# Designing a minibinder against Helicobacter pylori seryl-tRNA synthetase

The target is the N-terminal domain of Helicobacter pylori seryl-tRNA synthetase, the enzyme that attaches serine to its tRNA.

Target sequence: MIDKKLLLQDFDKVAHSLKKRNSAMDDELERLREIITHYKKQLIELESLQAFQNKVSKEFGIKMAQKVGASDLKKELENNKIKLNELSKSVSELEQEIDSKLSIIPNLVDEKTPLGASEEDNVEIKKF

Starting binder, 89 residues: GVEELSRFEEDGNLFALFVDDDKDLYLYQEKDGNHYAYIFMVDESFTLDDGSITYKITEEMVDELRNASEEEAEKFGRVLARYVIKQNQ

Predicted structure:
Amino acid sequence: MIDKKLLLQDFDKVAHSLKKRNSAMDDELERLREIITHYKKQLIELESLQAFQNKVSKEFGIKMAQKVGASDLKKELENNKIKLNELSKSVSELEQEIDSKLSIIPNLVDEKTPLGASEEDNVEIKKF
Amino acid sequence: GVEELSRFEEDGNLFALFVDDDKDLYLYQEKDGNHYAYIFMVDESFTLDDGSITYKITEEMVDELRNASEEEAEKFGRVLARYVIKQNQ
């Protein structure tokens, strides 16, 4: 079983090991690299949108407690949440594609391939 | 305008559910002296943490909430509150 977290953390290290055991995987690994790169970029953007949503939620909450109008903040909450929902769906689809590609790679790799067991980081999808 | 549909306490928080003329729902939360508001829009879906229940917000549901008793509106407000509490953990 390929360690997904190690692959996301250091793609070249895992890919190098896999290529040594099956040189015919070059095209598949390059497609996987492209998907992972895109996924990481979207996770960074998602975290930024979540942080912005939390900030505006607090500002809007203060105005609601004062019963003061906040139509500009409402619009920011709406627009950002739409972006969050769209991006979260895209991230989930990319995760599913990564998992799908990883499920077929063990069948193509020699059983002697050692796989890393270290799970140092998780990419976290922040709540809205 | 914004209309308050219900107000209640959950898990040490004061919550209030609001609706506006665009049929957007707002959940107000006061916790430890801080104030928050979370927007929930028509066509939005969310799942409670047991994973077995998915809610979808529709115009019909919002219209029903606007016409419901405070007690009935509170029931849905508590669903939203539990969702928000879980998301903030």

The site is helical. Target F60, G61, I62, M64, A65 and L77 form a largely nonpolar surface, accompanied by polar S57, lysines K58, K74 and K81, and acidic E78. The binder meets it mainly with β-strands.

All structures and binding effects described here are computed, not measured. Each design adds substitutions to the current lead, initially the starting binder, and is compared with it.

## H35T+F40S

H35T+F40S is predicted to weaken binding. In the current lead, H35 on strand 4 rests against target G61, I62 and A65, while F40 only grazes target K81. The variant cannot be placed reliably, so its contacts offer no explanation.

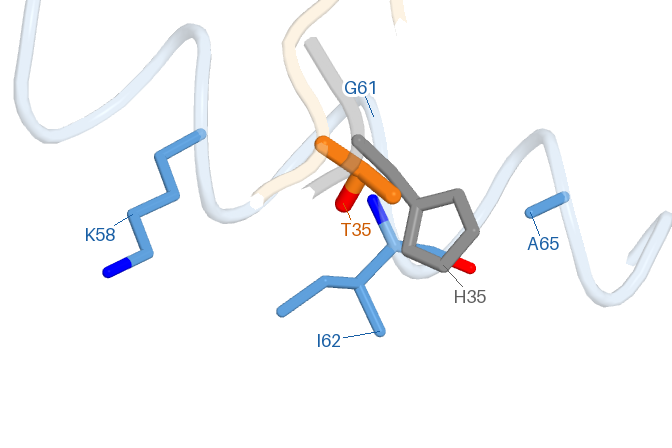
H35T beside target K58, G61, I62 and A65, with the old side chain gray, the new one orange and target residues blue. In every panel, a dashed line is a polar contact in that particular model; some don't hold up in repeat predictions, and the text doesn't count them.

## H35L+Q87F

Computed binding goes down with H35L+Q87F. Leucine might seem suited to the nonpolar patch under H35, but again no dependable pose emerges. Binder Q87, in helix 2, has no stable target contact, yet its substitution could still matter through the fold.

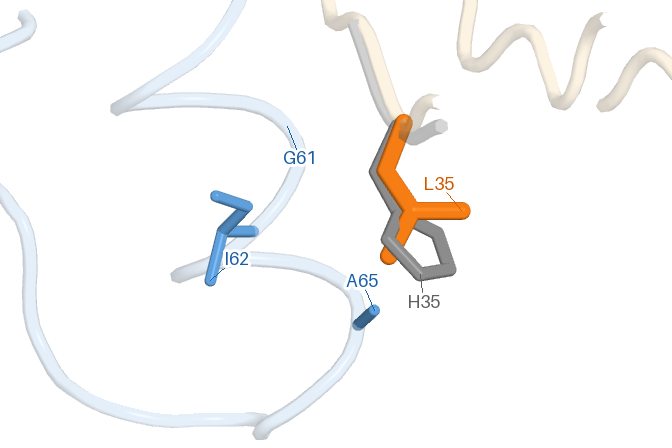
H35L with target G61, I62 and A65.

## V2L+I39L

V2L+I39L outperforms in silico and becomes the current lead. Loop residue V2 has no lasting contact, whereas the longer leucine reaches target M64. On strand 4, L39 keeps isoleucine's packing against target K74 and E78 and its backbone hydrogen bond to K81, but loses L77. Binder N34 also gains a hydrogen bond to target K58. Covering M64 plausibly helps, though neither substitution is tested alone.

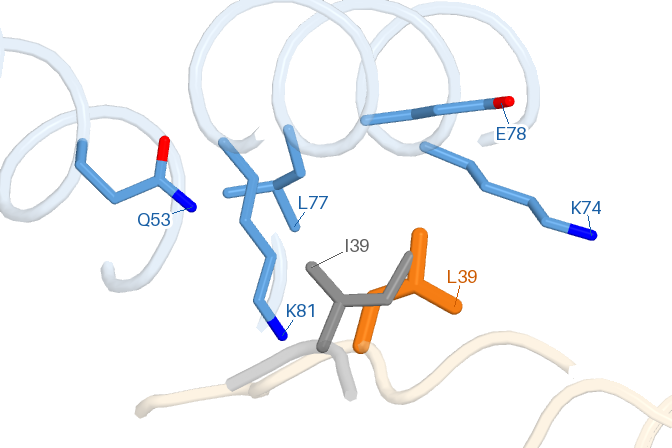
I39L among target Q53, K74, L77, E78 and K81.

## D22E+A37S

D22E+A37S is expected to reduce affinity. Binder A37, on strand 4, hydrogen-bonds through its backbone to target S57 and touches F60 and M64. Serine retains the packing but only part of that bonding. In the loop, E22 keeps aspartate's salt bridge to target K74 but comes near the similarly charged E78. Either change could be costly.

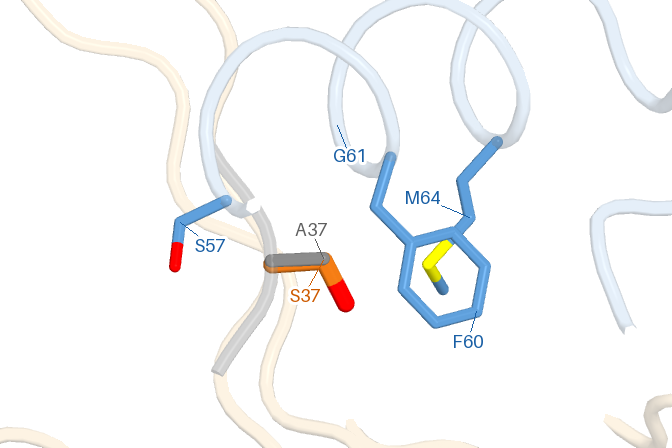
A37S with target S57, F60, G61 and M64.

## D24E+A37R

D24E+A37R underperforms in silico. The lead's D24, on strand 3, forms a salt bridge with target K74, while A37 lies close against the target helix. Arginine may be too bulky there, but without a trustworthy pose this remains a guess.

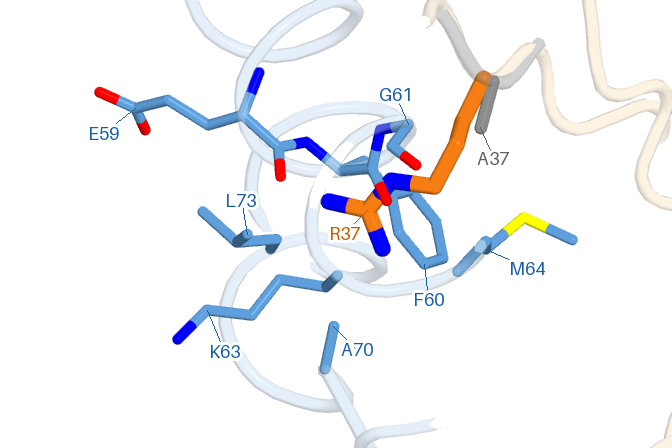
A37R, laid onto the earlier design's pose, near target F60, G61, K63 and M64.

## D24S

D24S is predicted to strengthen binding and is carried forward. Serine gives up aspartate's packing and salt bridge with target K74 and only brushes E78. Binder Y26 gains a hydrogen bond to E78 but leaves M64, and the D22–K74 bridge and N34–K58 bond disappear.

Removing an acid from a cluster facing target E78 may relieve repulsion. However, binder D20 and D22 now approach E78, so the contacts explain the gain only partly.

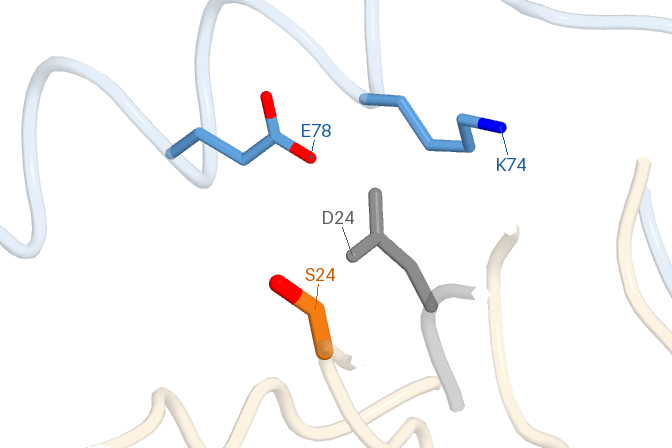
D24S near target K74 and E78.

## Y26M

Y26M is predicted to be tolerated, with binding about unchanged, and is not kept. On strand 3, tyrosine contacts target F60 and K74 and hydrogen-bonds to E78; methionine lies against F60 and M64. Binder D22 and S24 pick up polar contacts with K74, while L39 and M41 lose some packing. These exchanges may roughly cancel.

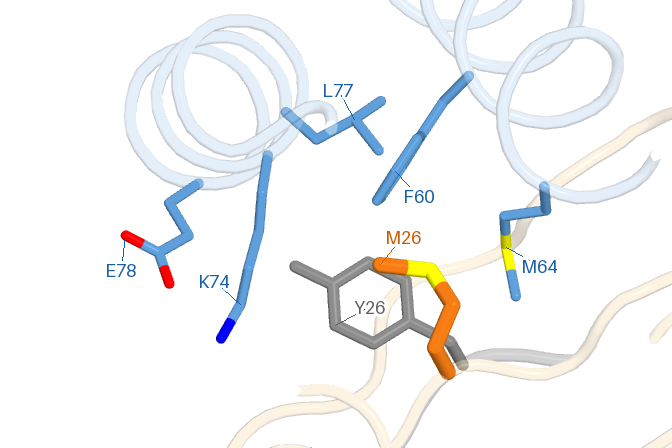
Y26M with target F60, M64, K74, L77 and E78.

## S24E+H35D+M41F

Computed binding goes down sharply with S24E+H35D+M41F. Binder E24 bridges to target K74 but brings negative charge close to E78. D35 loses target A65 and sets a carboxylate against nonpolar G61 and I62, where shedding water is probably expensive. In the loop, F41 adds target E78 to methionine's contacts with K81 and I82. The acids are plausible causes, although neither is isolated.

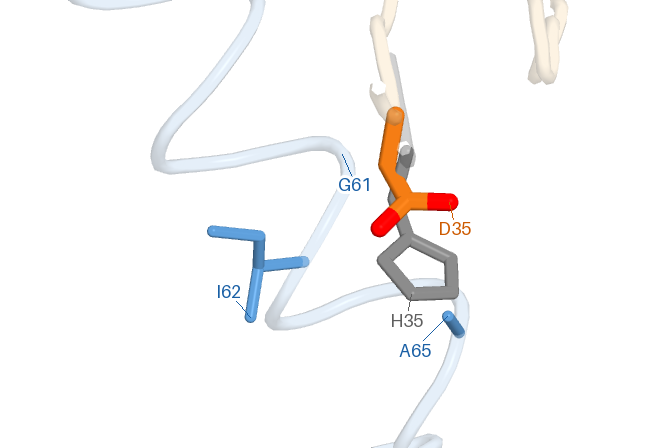
H35D against target G61, I62 and A65.

## F18M

F18M leaves computed binding essentially level, and the lead stays. On strand 2, methionine packs against target M64 just as phenylalanine does, suggesting that this contact needs no aromatic ring.

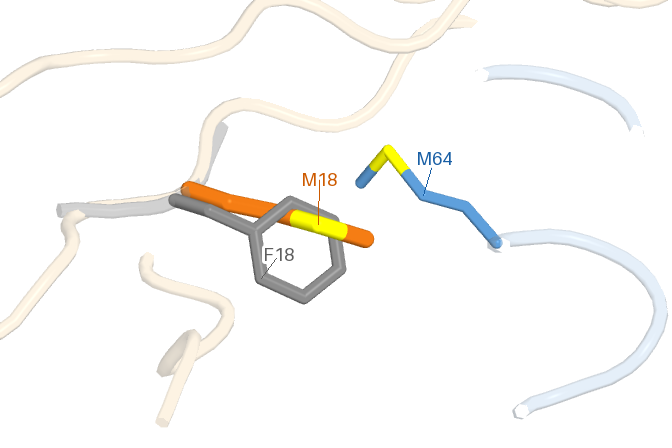
F18M beside target M64.

## F18L

F18L is likewise predicted to be tolerated, without displacing the lead. Branched leucine also preserves the contact with target M64, so nonpolar bulk seems to matter more than exact shape.

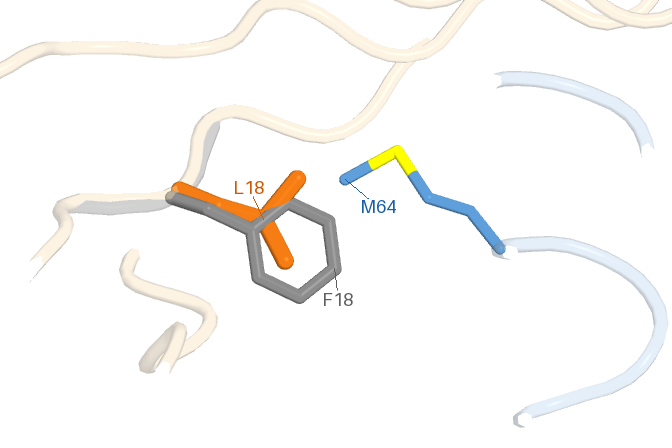
F18L beside target M64.

## Y36T+Y38Q+E44Y

Y36T+Y38Q+E44Y is predicted to be damaging. On strand 4, T36 still touches target K58, and Q38 skims S57 as tyrosine does. On strand 5, Y44 keeps glutamate's packing against target K81 but cannot form its salt bridge, and binder L39 loses its K81 packing. The missing charge pair may matter, as may the removal of two aromatic strand residues.

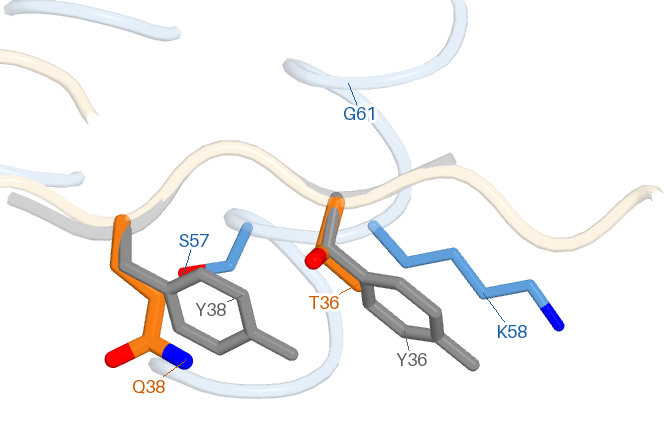
Y36T and Y38Q with target S57, K58 and G61.

## F18G+E44L

F18G+E44L is expected to reduce affinity greatly. Glycine removes the side chain covering target M64 and can destabilize a strand, while leucine removes the charge that pairs with target K81. Both losses could contribute, but the modelled complex is too uncertain to show new contacts.

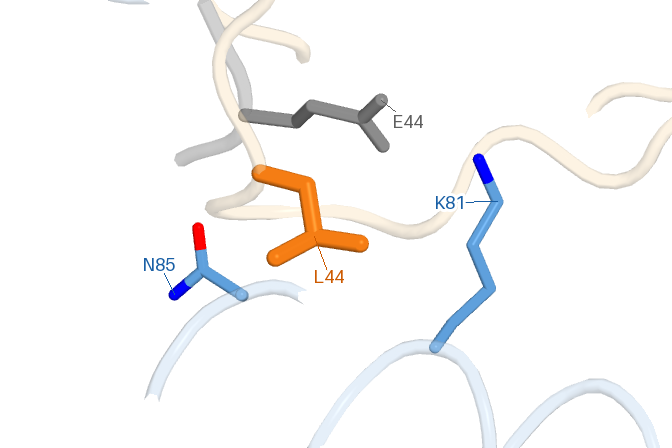
E44L near target K81 and N85.

## Y26I+N34D+H35A

Computed binding goes up with Y26I+N34D+H35A, making it the current lead. Binder I26 trades tyrosine's contacts with target K74 and E78 for M64, keeping F60. On strand 4, D34 forms a salt bridge with target K58, which asparagine hardly reaches. A35 retains only target G61, and binder Y38 settles against S57.

Binder D22 and S24 also engage target K74, while L39 and M41 lose some packing. The neutral Y26M design shows those same shifts, so the new bridge or smaller residue 35 may supply the gain, though the three substitutions cannot be separated.

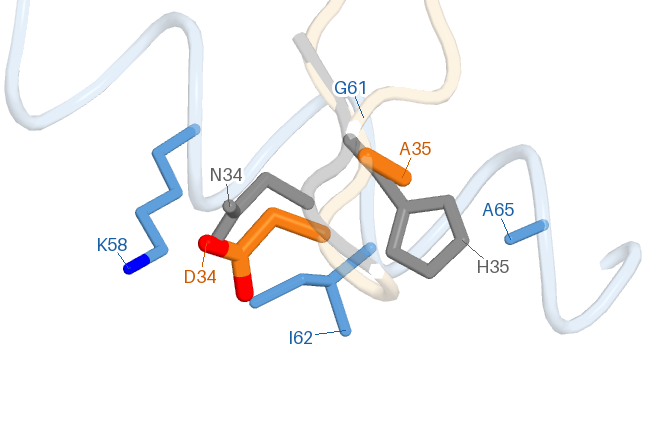
H35A and N34D with target K58, G61, I62 and A65.

## F18S

F18S is predicted to weaken binding. Small, polar serine loses phenylalanine's hold on target M64, and a new contact between binder A37 and M64 apparently fails to compensate. Alongside the methionine and leucine results, this points to a need for a sizeable hydrophobic side chain.

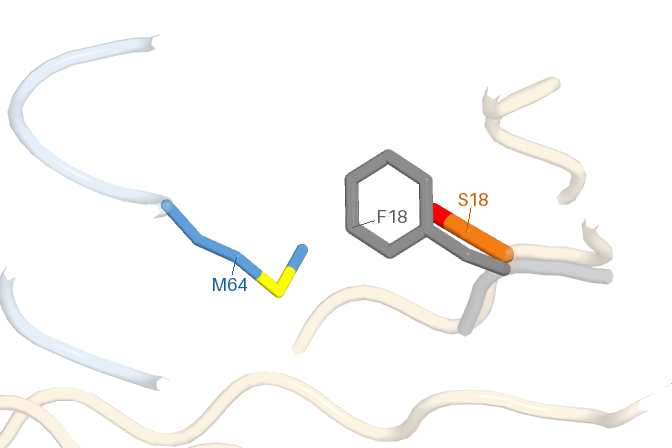
F18S near target M64.

## I26L+A35K+F40L

I26L+A35K+F40L underperforms in silico. Binder L26 keeps target F60 but loses M64, and Y38 leaves S57. K35 extends alanine's G61 contact to I62 and A65, but brings charge to a nonpolar patch. L40, like phenylalanine, scarcely meets target K81. Poorer M64 coverage or the misplaced charge could explain the decline.

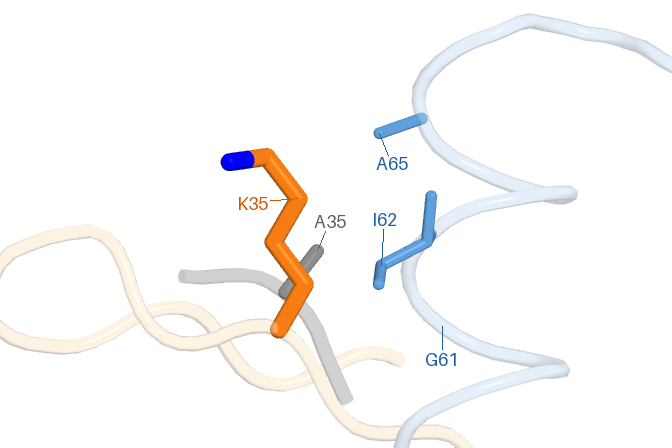
A35K against target G61, I62 and A65.

## D22E+A37V

Computed binding goes down with D22E+A37V. Binder E22 keeps the bridge to target K74 and now avoids E78. V37 preserves the backbone bonds to target S57 and adds G61 and M64 to its F60 contact. However, binder I26, Y38 and M41 lose packing on F60, S57 and K81, respectively. Valine may crowd the interface, but D22E accompanies both this substitution and A37S and could contribute to both declines.

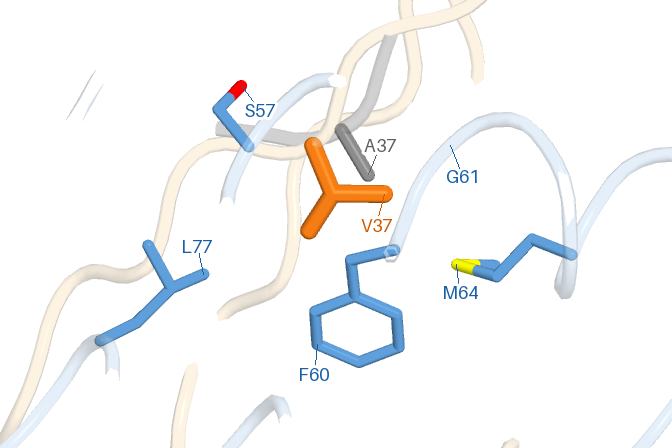
A37V among target S57, F60, G61, M64 and L77.

## The resulting binder

The best design overall carries V2L+D24S+Y26I+N34D+H35A+I39L. It far outperforms the starting binder in silico, and its interface is predicted with confidence.

Final sequence: GLEELSRFEEDGNLFALFVDDDKSLILYQEKDGDAYAYLFMVDESFTLDDGSITYKITEEMVDELRNASEEEAEKFGRVLARYVIKQNQ

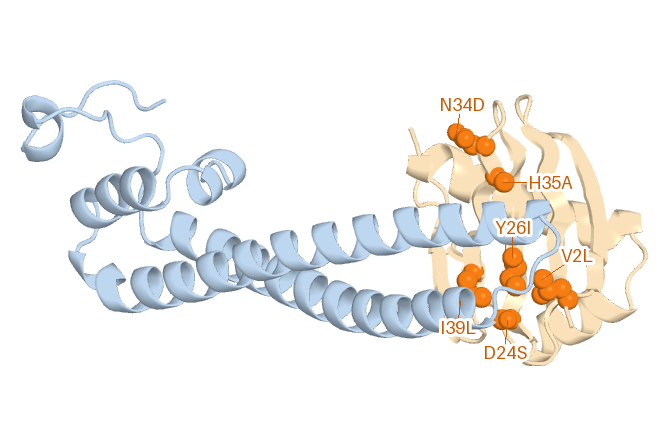
The whole final complex, with the target pale blue, the binder pale orange and side chains that differ from the start as orange spheres.

## What this target wants from a binder

The predictions favor nonpolar coverage of target F60, G61, M64 and A65, supplied by binder L2, F18, I26 and Y28. Position 18 has the clearest evidence: phenylalanine, methionine and leucine perform alike, while serine does worse.

Along strand 4, they favor alanine at 35 and 37, near target G61 and F60, although these preferences rest on combined substitutions. Backbone hydrogen bonds from binder A37 to target S57 and from L39 to K81 hold this strand, supported by packing from Y36, Y38, L39 and nearby M41.

Around this core, the favored design pairs acids with target lysines: D34 with K58, D20 and D22 with K74, and E44 with K81. Position 24, near target E78, does better with neutral serine than with aspartate. The predictions argue against an acid there and against small residues at 18. More tentatively, they discourage charge at 35, anything larger than alanine at 37, lengthening D22, and losing the acid at 44.